Reading a nanobody's interface with a DUF4258 protein

The target is a DUF4258 domain-containing protein from Rhodospirillaceae, and the binder is a nanobody. Every structure here is computed, and every verdict rests on a prediction about the interface rather than a measurement of affinity.

Target sequence: MARRNVPTPIFPAHTKRLHALVSAHDCGFKYTFHALEEMTKADILRNDVEYVLRRATVQKVEQNQFEETWNCVGSDMDERRLEIVVVAYEREIKIKIITAWVRRP

Starting nanobody, numbered sequentially along the chain: QVQLVESGGGLVQAGDSLRLSCAASGRTFDIDIMGWFRQAPGKERERVASIDLVLDSTDYADSVKGRFTISRDNAKRTLYLQMNTLKPEDTAVYYCAALLFSGETYWGQGTQVTVSS

In silico complex, binder last:
Amino acid sequence: MARRNVPTPIFPAHTKRLHALVSAHDCGFKYTFHALEEMTKADILRNDVEYVLRRATVQKVEQNQFEETWNCVGSDMDERRLEIVVVAYEREIKIKIITAWVRRP
Amino acid sequence: QVQLVESGGGLVQAGDSLRLSCAASGRTFDIDIMGWFRQAPGKERERVASIDLVLDSTDYADSVKGRFTISRDNAKRTLYLQMNTLKPEDTAVYYCAALLFSGETYWGQGTQVTVSS
Repeated sequence: MARRNVPTPIFPAHTKRLHALVSAHDCGFKYTFHALEEMTKADILRNDVEYVLRRATVQKVEQNQFEETWNCVGSDMDERRLEIVVVAYEREIKIKIITAWVRRP
Repeated sequence: QVQLVESGGGLVQAGDSLRLSCAASGRTFDIDIMGWFRQAPGKERERVASIDLVLDSTDYADSVKGRFTISRDNAKRTLYLQMNTLKPEDTAVYYCAALLFSGETYWGQGTQVTVSS
């Protein structure tokens, strides 16, 4: 069956690593000031981010000169589709939240 | 916008030490990571050391571990690179860089470090 649209890329290995990381009992969530500003504009709470990341899929992986970022997409408890950009520190059991916004359909 | 100005480069002999400084100005509040890169003639620019200002963690290239130390002062507007036990292979232009939360990177103009045998 042919698809109507080109599917959004999904990174299954990164998604598995994301879920393992954020489900760890002692996972530290660290928010940049920029992330907190963007979350305030969109009425996104820290609990929304944590809920989404446990269920999200990694849709984009990018490398810059310093770090690798993952764009994680999922729905919050209010059924909003969120996109959350993170850096995963699996050895330290930490995740840095760079930004978050509500996706438009 | 952020402006970065490096200083402290020079000509030294193998085994010597140098301390590089990077003065940051402008909207420094938006900086996520600062770091030092270097580029030798005919080579690609490489990361030397970085400090993540959100996590307060440092990272070093293998070639400089144990010899170089990245740090910043309490005002968080000056980045340092202490370079000990310098080798001719460390000869390069050294650049300060800042990654902003936007994903944009700002660079200084560079400072030359030359290590003679």

In the starting model, the target's loop from Gln65 to Glu67 lies against the nanobody's framework and binding loops, the CDRs. Its Phe66 is surrounded by binder residues Ile33, Phe37, Ser50, Ala97 and Leu99. The binder's Asp32 and Asp52 form salt bridges with target Lys96, although both also lie near the like-charged Glu67. Binder Val54 and Leu55 rest on neighbouring target residues, and Phe101 meets the target's Thr32 and His34.

All mutations are in the nanobody. Each trial is compared with the parent, the best design up to that point.

Trial 1. What happens when L55F puts an aromatic ring into CDR2?

Result: The mutation is predicted to impair binding. In the parent, Leu55 lies against the target's Lys30 and Tyr89. The variant cannot be placed reliably, so there are no new contacts to explain the loss, and the parent stays.

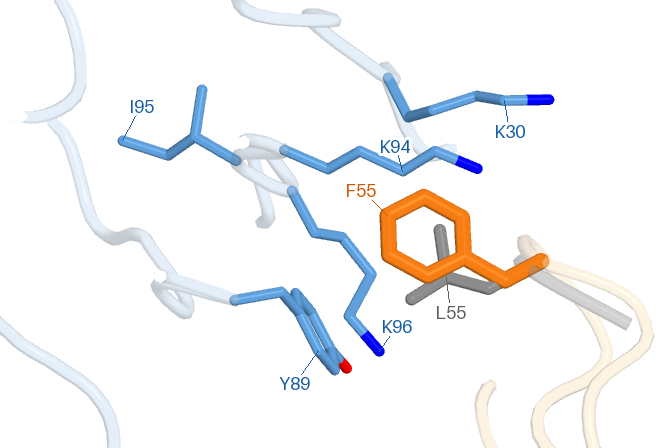
L55F near target Lys30, Tyr89 and Lys96, with the old side chain gray, the new one orange and target residues blue, as in all the close-ups. The close-ups each come from a single predicted structure, whose polar contacts are dashed; the text follows the consensus of the predictions, so the two can differ.

Trial 2. How does the design respond to I33Y/G35D, in and beside CDR1?

Result: Predicted affinity falls sharply. Binder Ile33 contacts the target's Phe66 and Glu67, while Gly35 only grazes Phe66. No dependable pose emerges for the variant. Extra bulk and a charge beside a hydrophobic ring could both be costly, but the pair does not separate their effects.

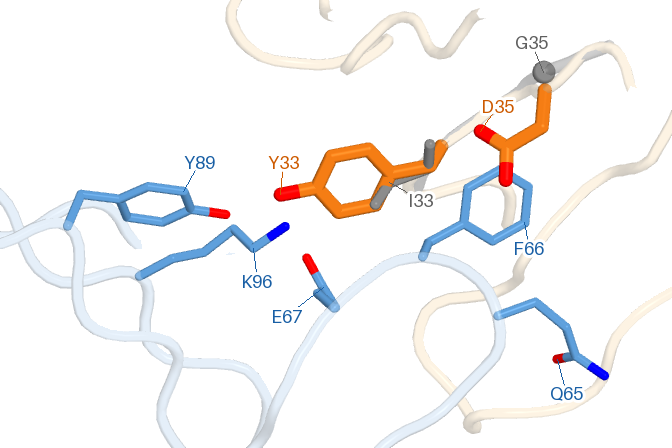
I33Y/G35D laid onto the parent's pose, near target Gln65, Phe66 and Glu67.

Trial 3. What comes of V54D/F101Y, which makes CDR2 and CDR3 more polar?

Result: The pair is predicted to boost binding greatly. Val54 lay against target Thr32 and Lys96. Asp54 keeps the Thr32 contact and hydrogen bonds to the backbone of target Phe33, at the start of a helix, where exposed amide groups often welcome a carboxylate. Tyr101 meets target Thr32 and His34 just as phenylalanine did. Neither mutation can take the credit alone, and both pass into the new parent.

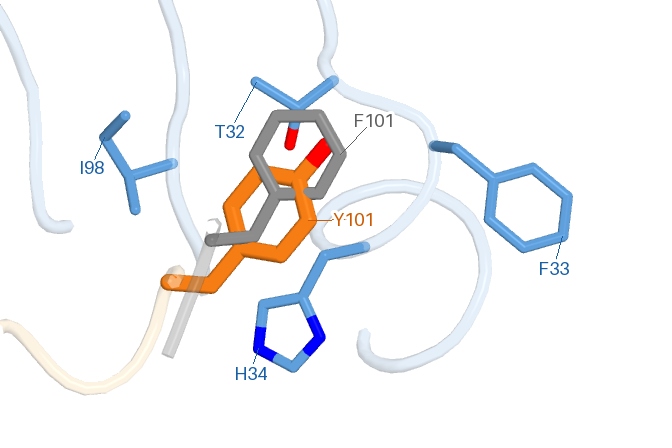
F101Y beside target Thr32, Phe33, His34 and Ile98.

Trial 4. With Y101N, how does a small amide compare with a ring in CDR3?

Result: Predicted binding is greatly reduced. Tyr101 spreads a broad face over the target's Thr32 and His34. Asparagine is still polar but offers far less surface, which may be the trouble, though the variant's position is too uncertain to tell.

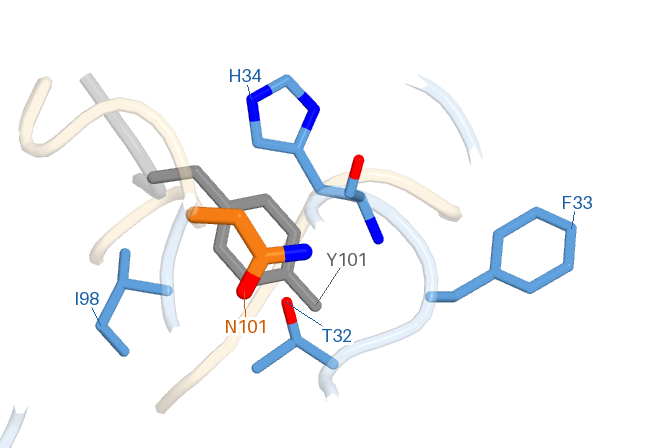
Y101N beside target Thr32, His34 and Ile98.

Trial 5. What follows from changing CDR3 twice, with L99N/Y101V?

Result: This is a large predicted loss. The parent's Leu99 nestles against target Asn64, Phe66 and Glu67, and its Tyr101 covers Thr32 and His34. Both replacements offer less nonpolar surface. With no trustworthy model of the complex, the cost cannot be divided between them.

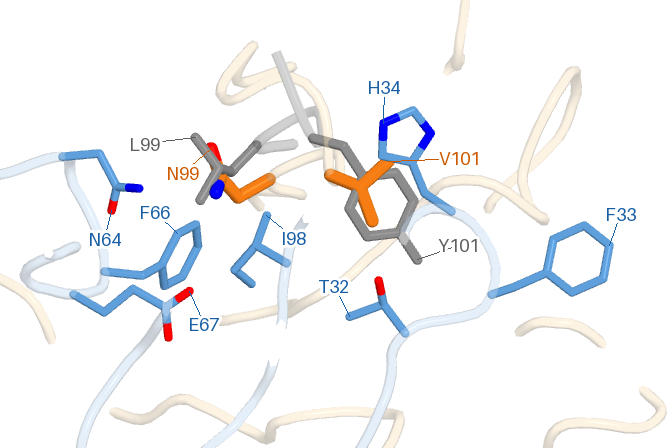
L99N/Y101V with target Thr32, His34, Asn64, Phe66 and Glu67.

Trial 6. And A97P/Y101F, a proline at the base of CDR3 plus the original ring at 101?

Result: The combination is predicted to diminish binding severely, and its pose is unresolved. Binder Ala97 touches the target's Phe66, and a proline there could distort the backbone leading into the loop. Tyr101 loses its hydroxyl at the same time, so this trial cannot say what that group is worth.

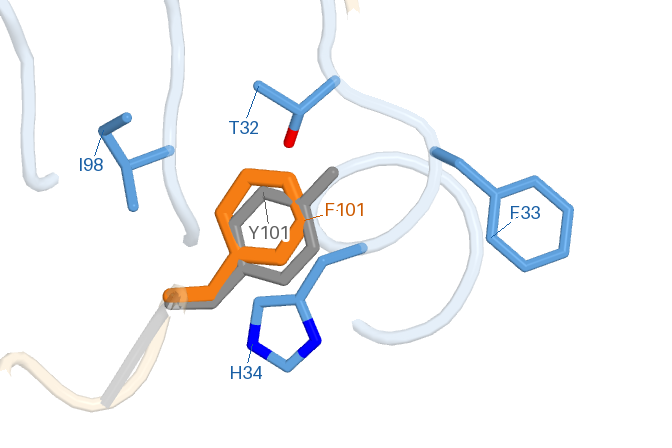
Y101F laid onto the parent's pose, near target Thr32, His34 and Ile98.

Trial 7. Where does D52I/L99V, with branched hydrophobic residues in CDR2 and CDR3, leave the design?

Result: Predicted affinity falls a long way. Isoleucine cannot make Asp52's salt bridge to target Lys96, and valine has less reach than Leu99 toward the target's Phe66 loop. Either could matter, and the prediction settles on no clear arrangement.

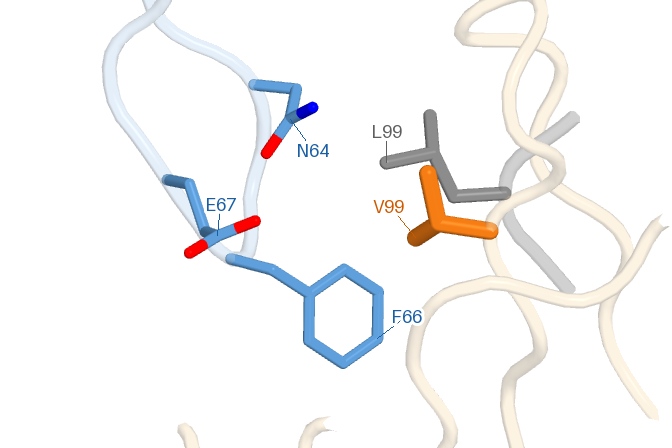
L99V next to target Asn64, Phe66 and Glu67.

Trial 8. What does L99N do by itself?

Result: Predicted binding is strongly reduced. Asn99 still touches target Phe66, but leucine's contacts with Asn64 and Glu67 are gone, and binder Ile33 also parts from Glu67. The two side chains are similar in shape, which suggests that leucine's nonpolar character helps seat this target loop.

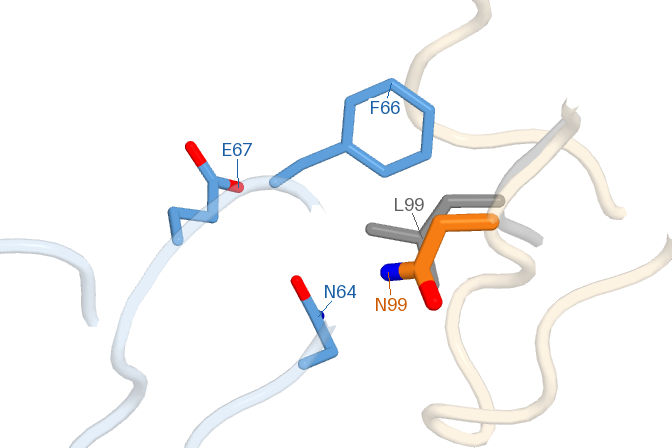
L99N next to target Asn64, Phe66 and Glu67.

Trial 9. What is the effect of G103R, a long, positively charged side chain in CDR3?

Result: The mutation is predicted to improve binding. Gly103 had no consistent contact with the target. Arg103 forms a salt bridge with target Glu67 and lies against Thr69 and Ile98 on the target's strands. Arginine seems suited to both jobs, with a charged tip for the acid and a long stem for packing. G103R is carried forward.

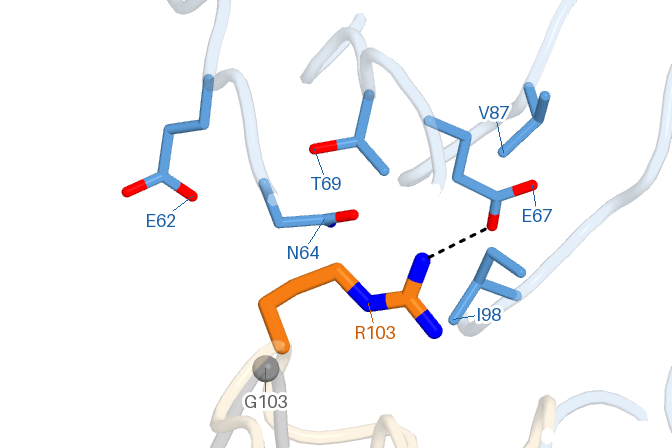
G103R among target Glu62, Asn64, Glu67, Thr69 and Ile98.

Trial 10. How does G35H/L55I fare, with a ring beside CDR1 and a leucine isomer in CDR2?

Result: A large predicted loss follows. In this parent, Leu55 touches the target's Lys30, Tyr89 and Lys96, and Gly35 skims Phe66. Histidine might crowd that phenylalanine, but the variant has no reliable placement, and the isoleucine may contribute too.

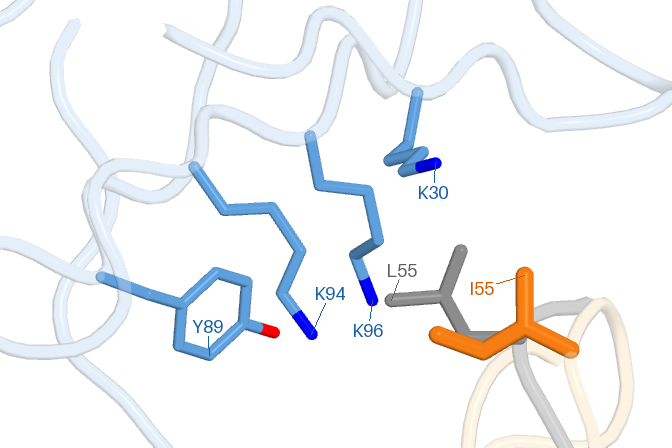
L55I laid onto the parent's pose, near target Lys30, Tyr89 and Lys96.

Trial 11. What changes when T105V swaps a hydroxyl for a methyl group in CDR3?

Result: Predicted affinity rises. Thr105 hydrogen bonded to the target's Gln65, whereas Val105 rests against Asn64 and Phe66. The side chains are nearly the same size, so the likely lesson is that nonpolar packing beside Phe66 is worth more than that hydrogen bond, for which water can compete. T105V joins the parent.

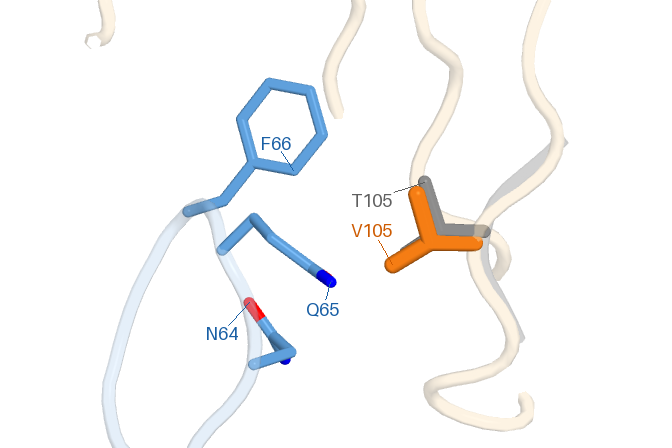
T105V beside target Asn64, Gln65 and Phe66.

Trial 12. What does A97H do at the base of CDR3?

Result: It is predicted to impair binding heavily. The methyl group of Ala97 already reaches target Phe66, so a larger, polar ring probably has too little room. That remains an inference, since the variant yields no convincing pose.

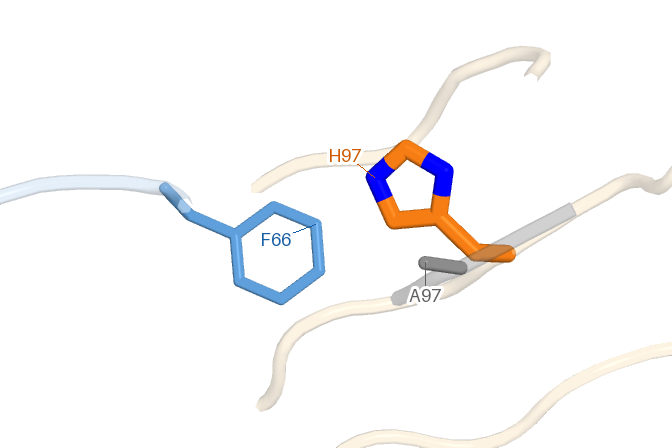
A97H beside target Phe66.

Trial 13. How about L99Q, a longer amide than the one tried here before?

Result: Predicted binding is reduced. Gln99 stays against target Phe66 and replaces leucine's packing on Asn64 and Glu67 with hydrogen bonds to them. Binder Arg103 also gains a backbone hydrogen bond with Asn64. However, binder Tyr101 loses the contact with target Ile98 that it has in this parent, and binder Asp52 lies close to the like-charged Glu67. Added hydrogen bonds apparently do not repay these changes, and leucine stays.

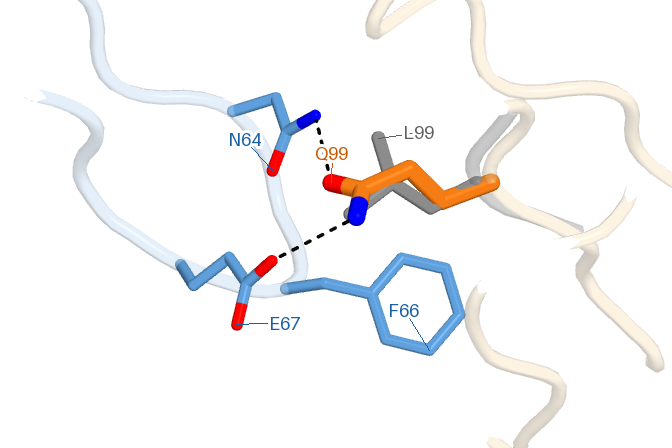
L99Q next to target Asn64, Phe66 and Glu67.

Trial 14. What happens when G35F replaces the smallest residue with an aromatic one?

Result: Predicted affinity drops steeply. Phe35 does press against target Phe66, which glycine hardly reached, and binder Trp107 now touches it too. But binder Ile33 and Ser50 lose Phe66, and Leu99 loses target Asn64. The new ring seems to displace the target's loop, so the space left by glycine may be space that Phe66 needs.

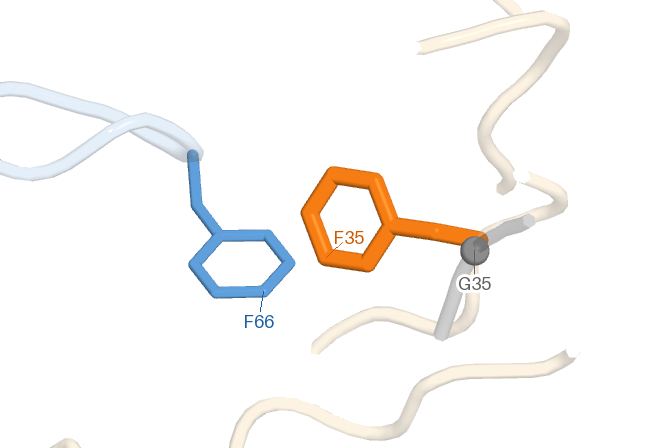
G35F beside target Phe66.

Trial 15. With Y101M, what does a flexible, nonpolar chain do in place of the ring?

Result: The swap is predicted to diminish binding greatly. Met101 keeps tyrosine's contacts with target Thr32 and His34 but misses Ile98. Elsewhere, binder Arg103 leaves target Thr69, and binder Val105 leaves Asn64. Taken with Y101N, this suggests that a broad, rigid ring matters here and may help position the rest of CDR3.

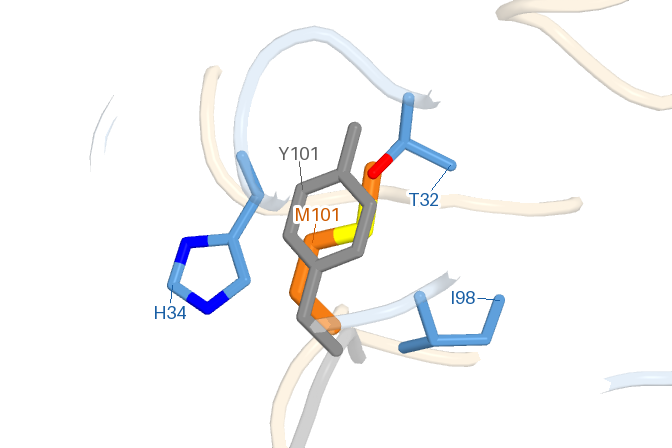
Y101M beside target Thr32, His34 and Ile98.

Trial 16. What does D52I do as a single mutation in CDR2?

Result: Predicted binding is much reduced. Ile52 lies against the target's Tyr89 and Lys96, but Asp52's salt bridge to that lysine is gone. The binder's Arg103 and Val105 also lose target Thr69 and Asn64, respectively. Hydrophobic contact appears to be a poor substitute for the charge pair.

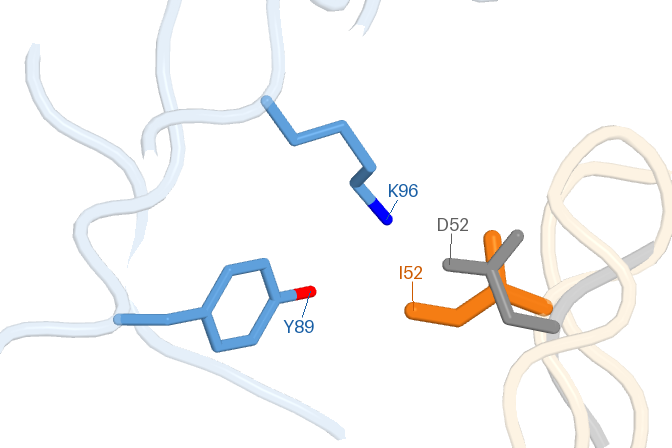
D52I near target Tyr89 and Lys96.

Trial 17. In the present parent, what is the effect of R103G, a return to the starting residue?

Result: The reversal brings a large predicted loss. Glycine gives up the salt bridge to target Glu67 and the packing on Thr69 and Ile98, and makes no lasting contact of its own. Binder Val105 also slips away from target Asn64. This agrees with trial 9 and supports a direct role for the arginine.

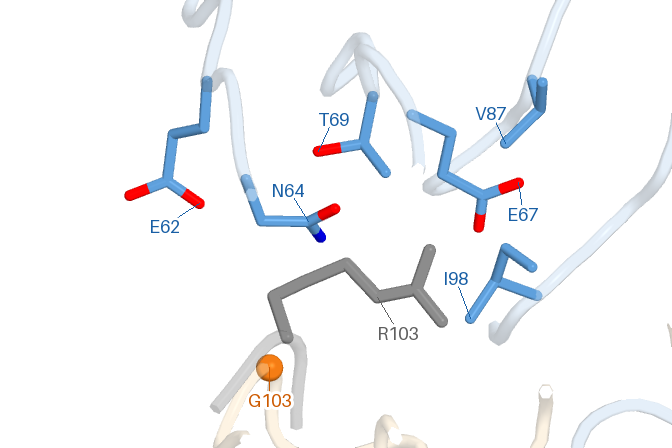
R103G among target Asn64, Glu67, Thr69 and Ile98.

Trial 18. How does L55F behave on a parent that has changed since trial 1?

Result: Predicted binding is essentially unchanged. Phe55 keeps leucine's contacts with target Lys30 and Lys96 and adds Tyr31 and Thr32, yet the wider footprint brings no clear benefit, so Leu55 stays. The same mutation was a predicted loss in the starting design, showing that its effect depends on the surrounding sequence.

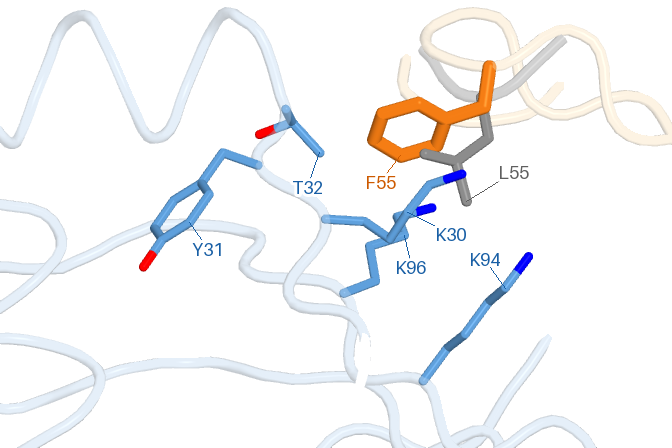
L55F near target Lys30, Tyr31, Thr32 and Lys96.

The best design overall carries V54D/F101Y/G103R/T105V. Its interface is modelled with confidence, and its predicted binding is greatly improved over the start.

Final nanobody: QVQLVESGGGLVQAGDSLRLSCAASGRTFDIDIMGWFRQAPGKERERVASIDLDLDSTDYADSVKGRFTISRDNAKRTLYLQMNTLKPEDTAVYYCAALLYSREVYWGQGTQVTVSS

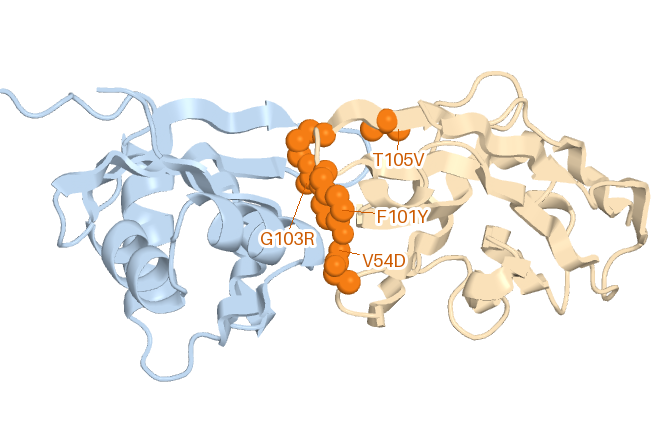
The final complex, with the target pale blue, the binder pale orange and the side chains that differ from the start as orange spheres.

So what does this target want from a binder? The predictions favor a close, largely nonpolar cradle for its Phe66, built from binder Ile33, Phe37, Ser50, Ala97, Leu99 and Val105, with Phe37 and Trp107 supporting the target's Gln65. Within that cradle they favor small residues at binder positions 35 and 97, leucine over an amide at 99, and valine over threonine at 105.

Around it, they favor complementary charges: binder Asp52 for target Lys96, alongside Asp32, and binder Arg103 for target Glu67. Binder position 101 does best with an aromatic ring across the target's Thr32, His34 and Ile98. Tyrosine there is favored together with Asp54, which reaches the backbone of target Phe33, though their separate shares are unknown. Position 55 accepts leucine or phenylalanine in the final setting.

The predictions argue against crowding the target's Phe66, removing the ring at binder position 101, or giving up the charges at 52 and 103, even when a replacement makes new contacts of its own.